# Designing a minibinder against a Pseudomonas DUF4123 domain-containing protein

Target sequence: MNFFSRIAALFDRAPKEQIAGYSLSELQSIFTKPLPHTTPALPLPLRAVSLEDTGVPAYYWTLLIDGSDRDSFQALIESSFTLVHERSFNELPVRQYENAQNNQRLICFISSREFNAVTVRLVTNSTDFLEAIQHQRFAVPPPWIAFEGYNPAWWGTQLQGAQGYYNDQYFLPFFTGLSEAEKRAYYARYTATQEWAASLALIGDE

Starting binder: MTMAERLYEALAARIRAETGRDIESMDLSDPADRAQMMGVIQYVLASEARKDSKYLGYTARQVLEAISQ

Here is the predicted structure of the unmutated complex.
């Protein structure tokens, strides 16, 4: 059987798989209020996805953050949310939180399995929390950490597989939002070589 | 076009662009081909989910397992 037929068979079954360890029907039962349709003070994160066309009034967002920022991210959650449930997914916890005062919910799955960094997968109806994450400006770990030994001369021409995914999903949305002063601080924080800084300077030269 | 057709065409186009190979020539018992396919599935699913959130009901692992056997 060819790959198309196997993919078609997957889509013909009732969905078995989940967003952060939750089925769509479970998410529908957790997130019940419509999202507000007000003019936002800040735009949603570039790679956030609305779940509304699946009947879930929430946003899905995946972040890649530095392992050293894990505790700060957890503190940001706990500043607004209280843990109400925990379950296991892929041998790691998935945590459900609520803010009872404003009926906001958050589901969060954190793992350290990709890119020498911490991946956060979240589902939330809290635009305040999405805004708070954006204000914290959690750094995405750079390509030379995510892909140790990768040739900087090859970065940004034609990225393949995991490099392409990392670049489109995480790095470019973060890095292109930095000022020149912020880029210099980023290079200092992550000990960029001259070659890596030169390669990253070409982003946007087209 | 069905979800399966869109996903397959996007995967095939990305594999062609990255490797010059037909997607059906990928040997998923070879660790290198399997790793490359996984990265392409992650990229394409994320891209398609931004256009149609129904793709979020499926993981890259599910797709990889389905096409592996």
């Amino acid at each position: 059987m060819n790959f198309f037929s196997r993919i078609a068979a997957l889509f013909d079954r009732a969905p078995k798989e989940q967003i952060a360890g939750y089925s769509l029907s479970e998410l529908q039962s957790i997130f019940t209020k419509p999202l507000p349709h007000t003019t936002p003070a800040l735009p949603l994160p570039l790679r956030a996805v609305s779940l509304e066309d699946t009947g879930v009034p929430a946003y899905y967002w995946t972040l890649l953050i530095d392992g050293s920022d894990r505790d700060s991210f957890q503190a940001l959650i706990e500043s607004s949310f209280t843990l109400v449930h925990e379950r296991s997914f892929n041998e790691l916890p998935v945590r459900q939180y609520e803010n009872a005062q404003n009926n906001q919910r958050l589901i969060c799955f954190i793992s350290s399995r990709e890119f020498n960094a911490v991946t956060v997968r979240l589902v939330t109806n809290s635009t305040d929390f999405l805004e708070a994450i954006q204000h914290q400006r959690f750094a995405v770990p750079p390509p030379w950490i995510a892909f140790e030994g990768y040739n900087p001369a090859w970065w940004g021409t034609q990225l393949q597989g995991a490099q392409g995914y990392y670049n489109d999903q995480y790095f470019l949305p973060f890095f292109t939002g930095l000022s020149e002063a912020e880029k210099r601080a980023y290079y200092a924080r992550y000990t960029a070589t001259q070659e890596w800084a030169a390669s990253l300077a070409l982003i946007g030269d087209e | 076009m069905t979800m399966a057709e869109r996903l397959y065409e996007a995967l095939a186009a990305r594999i062609r662009a990255e490797t010059g190979r037909d997607i059906e020539s990928m040997d998923l018992s070879d660790p290198a081909d399997r790793a490359q396919m996984m990265g392409v599935i992650q990229y394409v699913l994320a891209s398609e989910a931004r256009k149609d959130s129904k793709y979020l009901g499926y993981t890259a692992r599910q797709v990889l397992e389905a096409i592996s056997q």

All structures and binding effects described here are computed, not measured.

## Q42A+I67L

Problem: The starting binder is the first template, meaning the best design so far. How does it respond to Q42A in helix 2 plus I67L in helix 4?

Solution: The calculation strongly disfavors this variant. In the template, Q42 hydrogen-bonds to target E114 and rests on Y165, while I67 lies against target F3 and I7. The variant cannot be placed reliably, and neither mutation can be blamed individually.

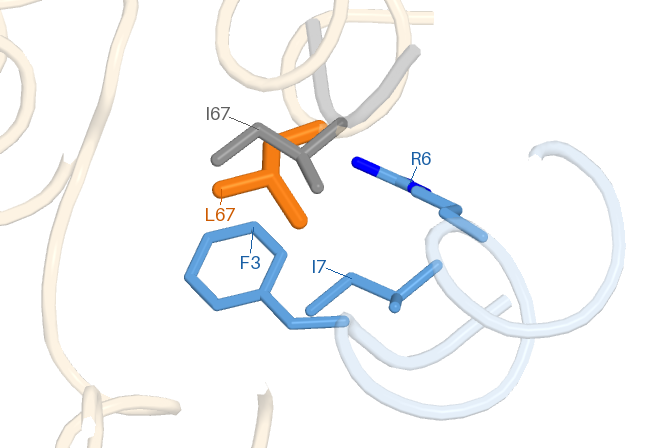
I67L near target F3, R6 and I7, with the old side chain gray, the new one orange and target residues blue. In every panel, a dashed line is a polar contact in that particular model; the discussion ignores those that don't recur across predictions.

## Y55A

Problem: What does Y55A do in helix 3?

Solution: It gives a far poorer predicted binder. Y55 covers target F11, and with alanine no dependable binding arrangement emerges. The large ring probably supplies nonpolar surface that a methyl group cannot replace.

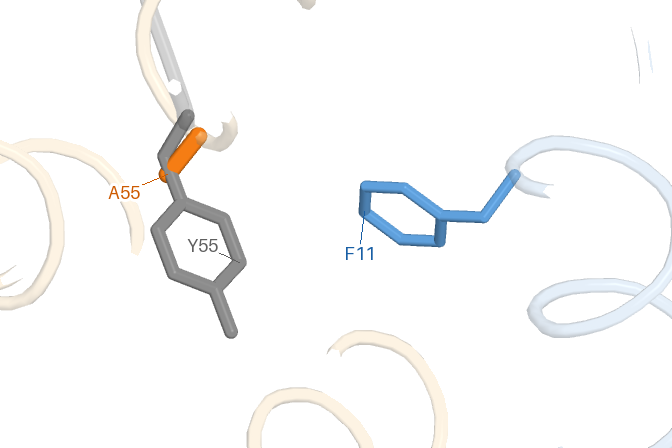
Y55A near target F11, overlaid on the template's pose.

## Q36W+Q42A

Problem: How do Q36W and Q42A fare together in helix 2?

Solution: They are predicted to destabilize the complex severely. The glutamines hydrogen-bond to target Q160 and E114, respectively. Both amides are removed, and the variant's placement is uncertain, so any new contacts are unknown.

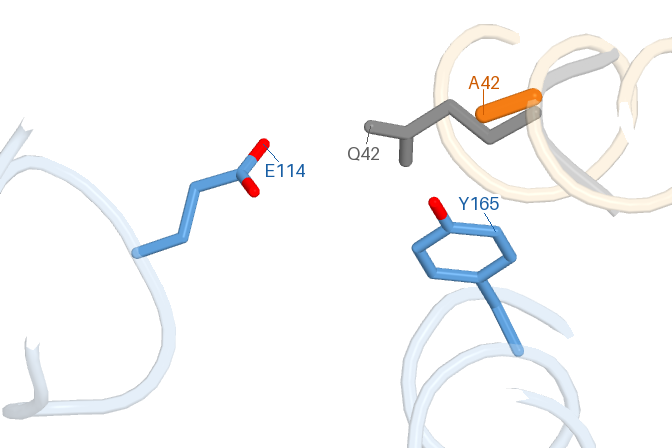
Q42A near target E114 and Y165.

## M3L+T59S

Problem: What follows from M3L in helix 1 plus T59S in a loop?

Solution: The pair is predicted to diminish binding sharply. Binder M3 touches target F11, and T59 touches target E17. Both substitutions are conservative, but without a trustworthy model of the complex the cause stays open.

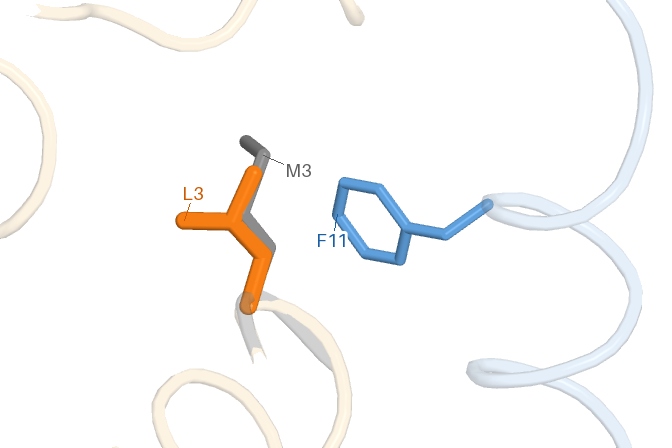
M3L near target F11, superimposed on the template's pose.

## Q42A

Problem: What does Q42A do alone?

Solution: It is heavily disfavored by the calculation, with no reliable docking. Alanine cannot hydrogen-bond to target E114, which this particular template may depend on. Q42A alone could therefore account for the outcomes of both earlier pairs containing it.

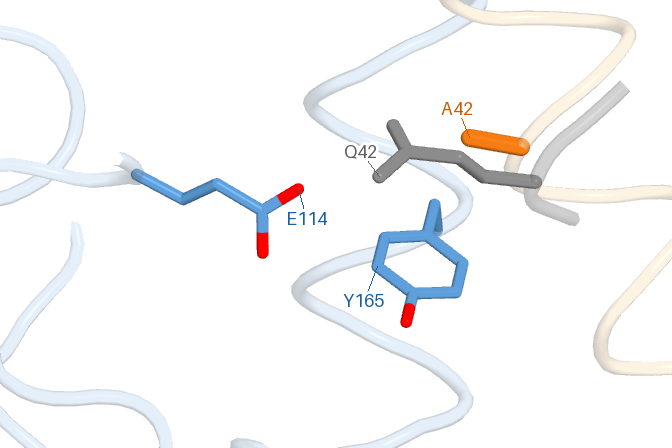
Q42A beside target E114 and Y165.

## E24L+T59K

Problem: How does the binder respond to the loop mutations E24L+T59K?

Solution: The variant is a much poorer predicted binder. Binder E24 lies against target N2 and F3 and hydrogen-bonds to the F3 backbone, which a leucine side chain cannot do. Lysine might complement target E17, but the pose is too uncertain to tell.

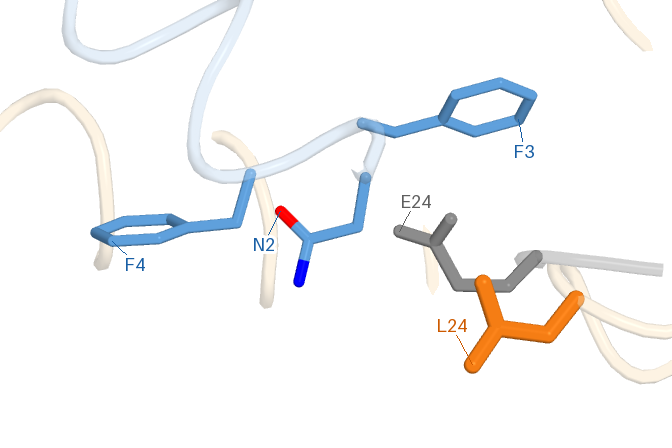
E24L near target N2, F3 and F4, overlaid on the template's pose.

## E24N+T59Q

Problem: What about the amides E24N+T59Q at the same positions?

Solution: These are predicted to destabilize the complex greatly, leaving its geometry unresolved. Asparagine is shorter than glutamate and uncharged, so it may hold the target F3 backbone less well. However, every variant that alters T59 has fared badly, so that position could be responsible.

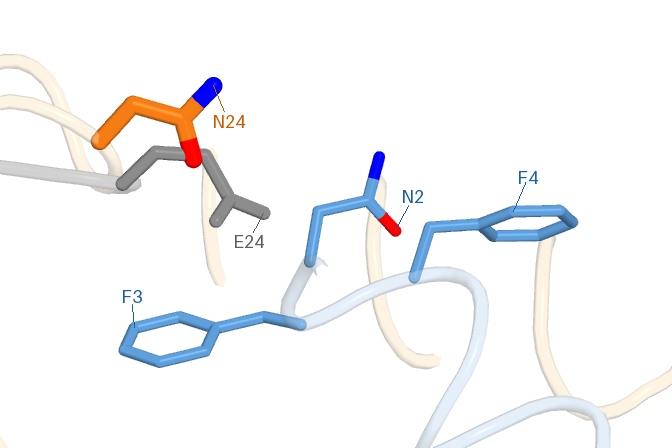
E24N near target N2, F3 and F4, superimposed on the template's pose.

## M26L

Problem: What is the effect of M26L in a loop?

Solution: M26L is predicted to boost binding and joins the template. Methionine and leucine both only graze target F3, and binder Q62 loses contact with target E17. The contacts do not explain the gain.

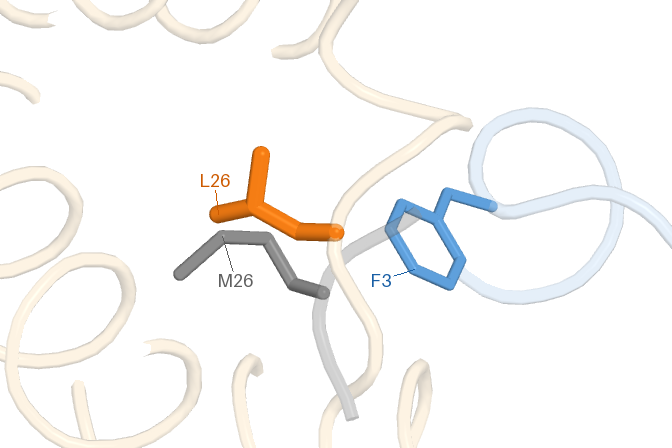
M26L near target F3.

## M3L+S53V

Problem: How does M3L fare with S53V in helix 3?

Solution: The calculation strongly disfavors the pair. Binder M3 rests on target F11, while S53 touches target L51 and hydrogen-bonds to D53. Valine lacks serine's hydroxyl, but no convincing pose emerges to show which change matters.

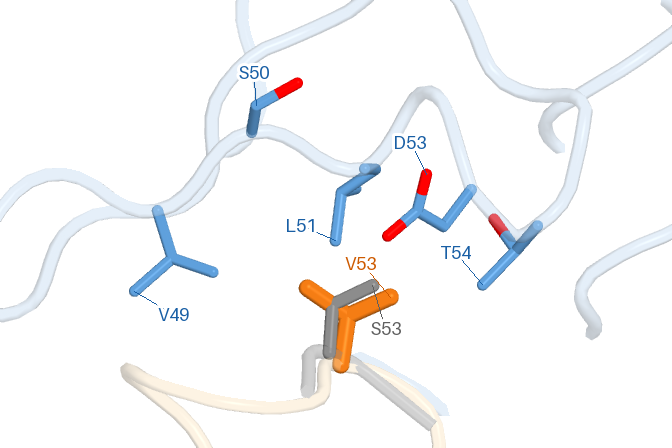
S53V near target V49, S50, L51, D53 and T54.

## G57R+I67L

Problem: What happens when G57R in helix 3 accompanies I67L?

Solution: This is a better predicted binder and becomes the template. Glycine scarcely reaches target K16, whereas the long arginine lies against target P15 and L24. L67 preserves isoleucine's packing with target F3 and I7 and its backbone hydrogen bond to R6. The added arginine surface is a plausible cause, though neither mutation is tested alone.

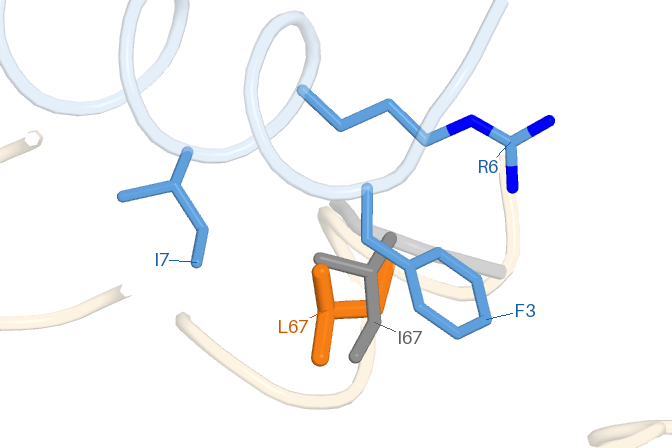
I67L beside target F3, R6 and I7.

## A32D

Problem: Does A32D in helix 2 change anything?

Solution: Predicted binding is essentially unchanged, and the template keeps A32. Neither residue makes lasting contact with the target, which probably explains why the added charge is tolerated.

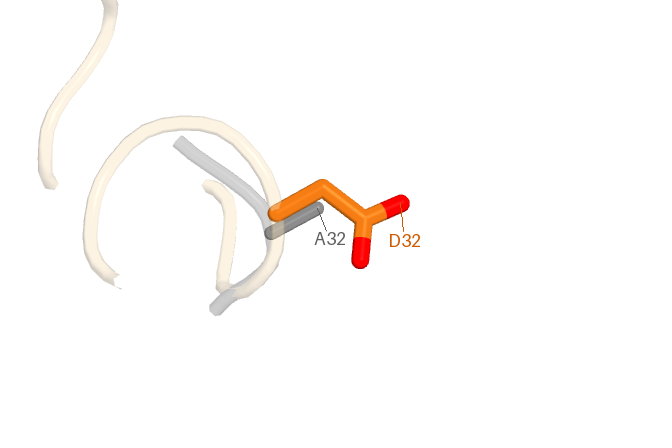
A32D, with no target residue close enough to draw.

## Q36W+Q42A on the updated template

Problem: How does Q36W+Q42A behave alongside M26L+G57R+I67L?

Solution: The pair is now predicted to stabilize the complex and is carried forward. In this template Q36 only skims target Q160 and G161, as does W36. A42 gives up the hydrogen bond to target E114 but still touches Y165.

Elsewhere, binder E24 gains a hydrogen bond to the target F4 backbone, and L26 replaces M37 against target F3. This rearrangement may help, and the earlier mutations may have made the E114 bond dispensable. The same pair can have opposite effects in different templates.

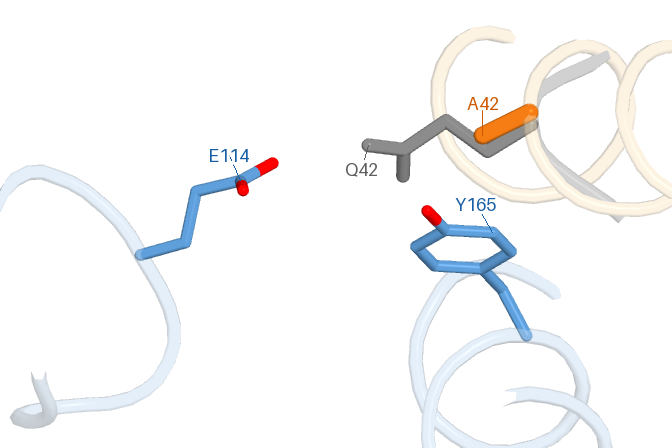
Q42A near target E114 and Y165.

## S53V

Problem: What does S53V do by itself?

Solution: It is predicted to diminish binding greatly. Serine touches target L51, and valine adds V49, so the contacts do not explain the loss. A β-branched side chain may suit this helix poorly, or the site may prefer something small and polar.

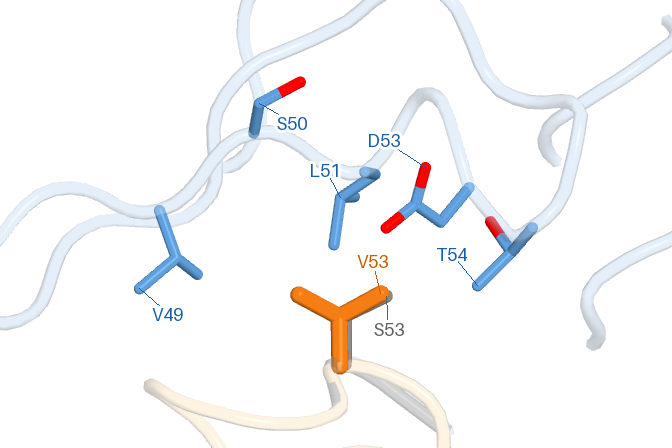
S53V beside target V49, S50, L51, D53 and T54.

## R14Q

Problem: How does R14Q in helix 1 compare with the template?

Solution: The calculation disfavors it. R14 hydrogen-bonds to the backbone of target L159, whereas glutamine makes no persistent contact, probably because it is too short. Binder R57 also loses its packing against target E17.

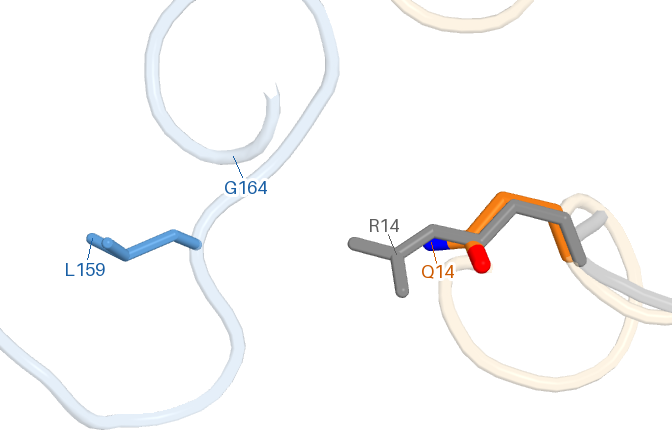
R14Q near target L159 and G164.

## E5Q+R50N

Problem: What comes of E5Q in helix 1 plus R50N in helix 2?

Solution: The result is a far poorer predicted binder, without a dependable pose. E5 touches target F4. R50, although near the positive target R47, forms a salt bridge with D168 and a hydrogen bond to Q169. Short, neutral asparagine cannot make that bridge, a likely cause, though E5Q may contribute.

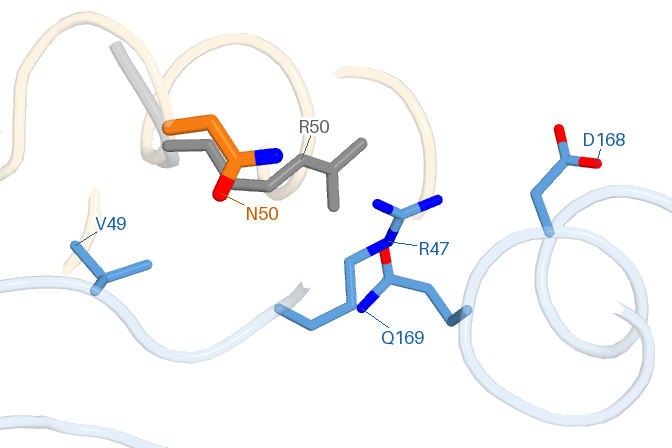
R50N near target R47, V49, D168 and Q169.

## V40I+A66K

Problem: What is the effect of V40I in helix 2 with A66K in helix 4?

Solution: Together they are predicted to destabilize the complex substantially. I40, like valine, only brushes target G161. K66 keeps alanine's contact with target L10 but brings a positive charge near R13. Binder L7 gains contact with target I7, while binder R14 loses its bond to L159. Repulsion and the lost bond may both contribute.

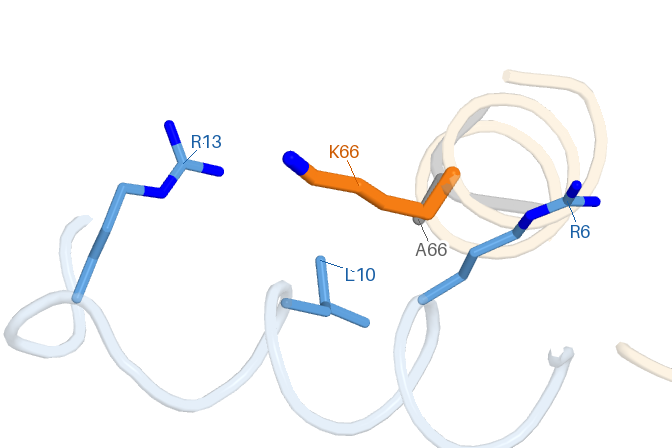
A66K near target R6, L10 and R13.

## R57D+A66V

Problem: How does the template respond to R57D+A66V?

Solution: This variant is disfavored by the calculation. R57 now packs against target E17 and L24 and forms a salt bridge with E17, whereas the negative aspartate retains only L24. V66 adds target R6 to alanine's L10 contact. Losing the bridge plausibly outweighs that addition, though the effects are not separated.

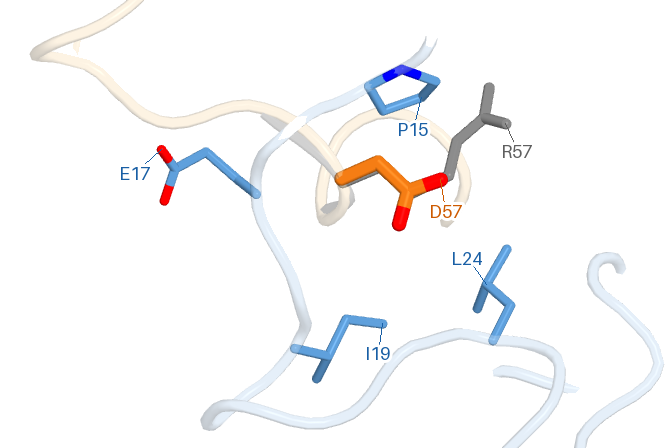
R57D near target P15, E17, I19 and L24.

## A46V+R57K

Problem: What results from A46V in helix 2 plus R57K?

Solution: The pair is predicted to diminish binding sharply. Lysine keeps the positive charge and the contact with target L24, yet loses E17, suggesting that arginine's reach and shape matter. V46 touches target Y165 as alanine does, but its extra bulk could also be costly.

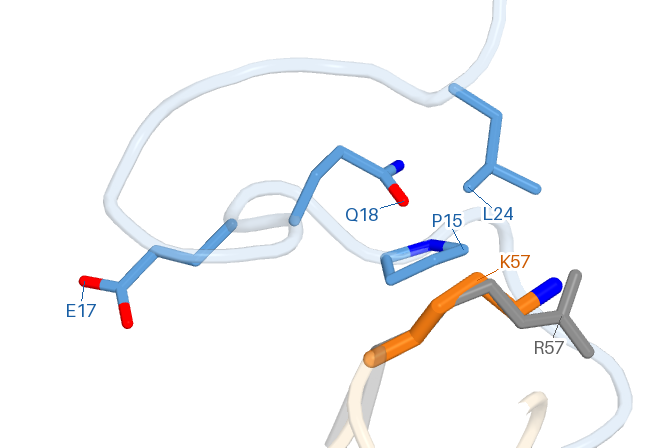
R57K near target P15, E17, Q18 and L24.

## The final design

The best design carries M26L+Q36W+Q42A+G57R+I67L. It is a far better predicted binder than the starting design, and its interface is modelled with confidence.

Final binder: MTMAERLYEALAARIRAETGRDIESLDLSDPADRAWMMGVIAYVLASEARKDSKYLRYTARQVLEALSQ

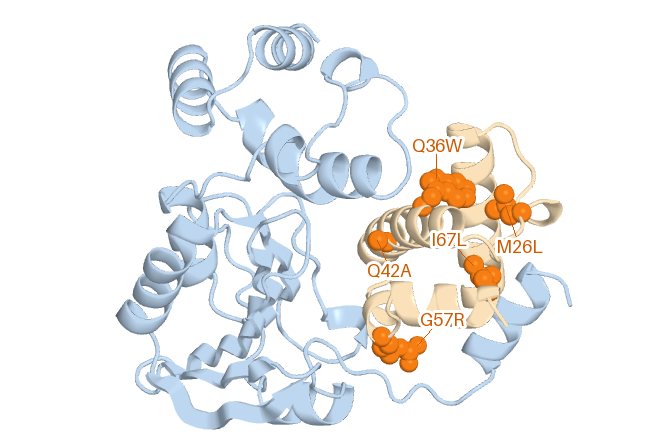
The final complex, with the target pale blue, the binder pale orange and the mutated side chains as orange spheres.

## What this target wants from a binder

The predictions favor nonpolar cover for target F3, F4, I7, L10 and F11. Binder M3, A4, L7, Y8, I23, L26, L28, Y55, Y58, A66 and L67 provide it, with the clearest evidence for a large ring at 55. Binder L56 adds packing against target I19, V49 and Y60, while A42, Y43 and A46 meet target Y165.

Around that packing, the calculations favor well-placed polar groups: binder R14 for the target L159 backbone, R50 for D168, R57 for E17, and E24 for the F3 and F4 backbone. Only the case for R14 rests on a single mutation.

The predictions argue against shortening these arginines and against valine at binder position 53. More tentatively, they discourage a positive charge at 66, near target R13, and changes to binder M3 or T59. Extra contacts alone do not guarantee better predicted binding, and a mutation disfavored in one template may deserve another test once the template changes.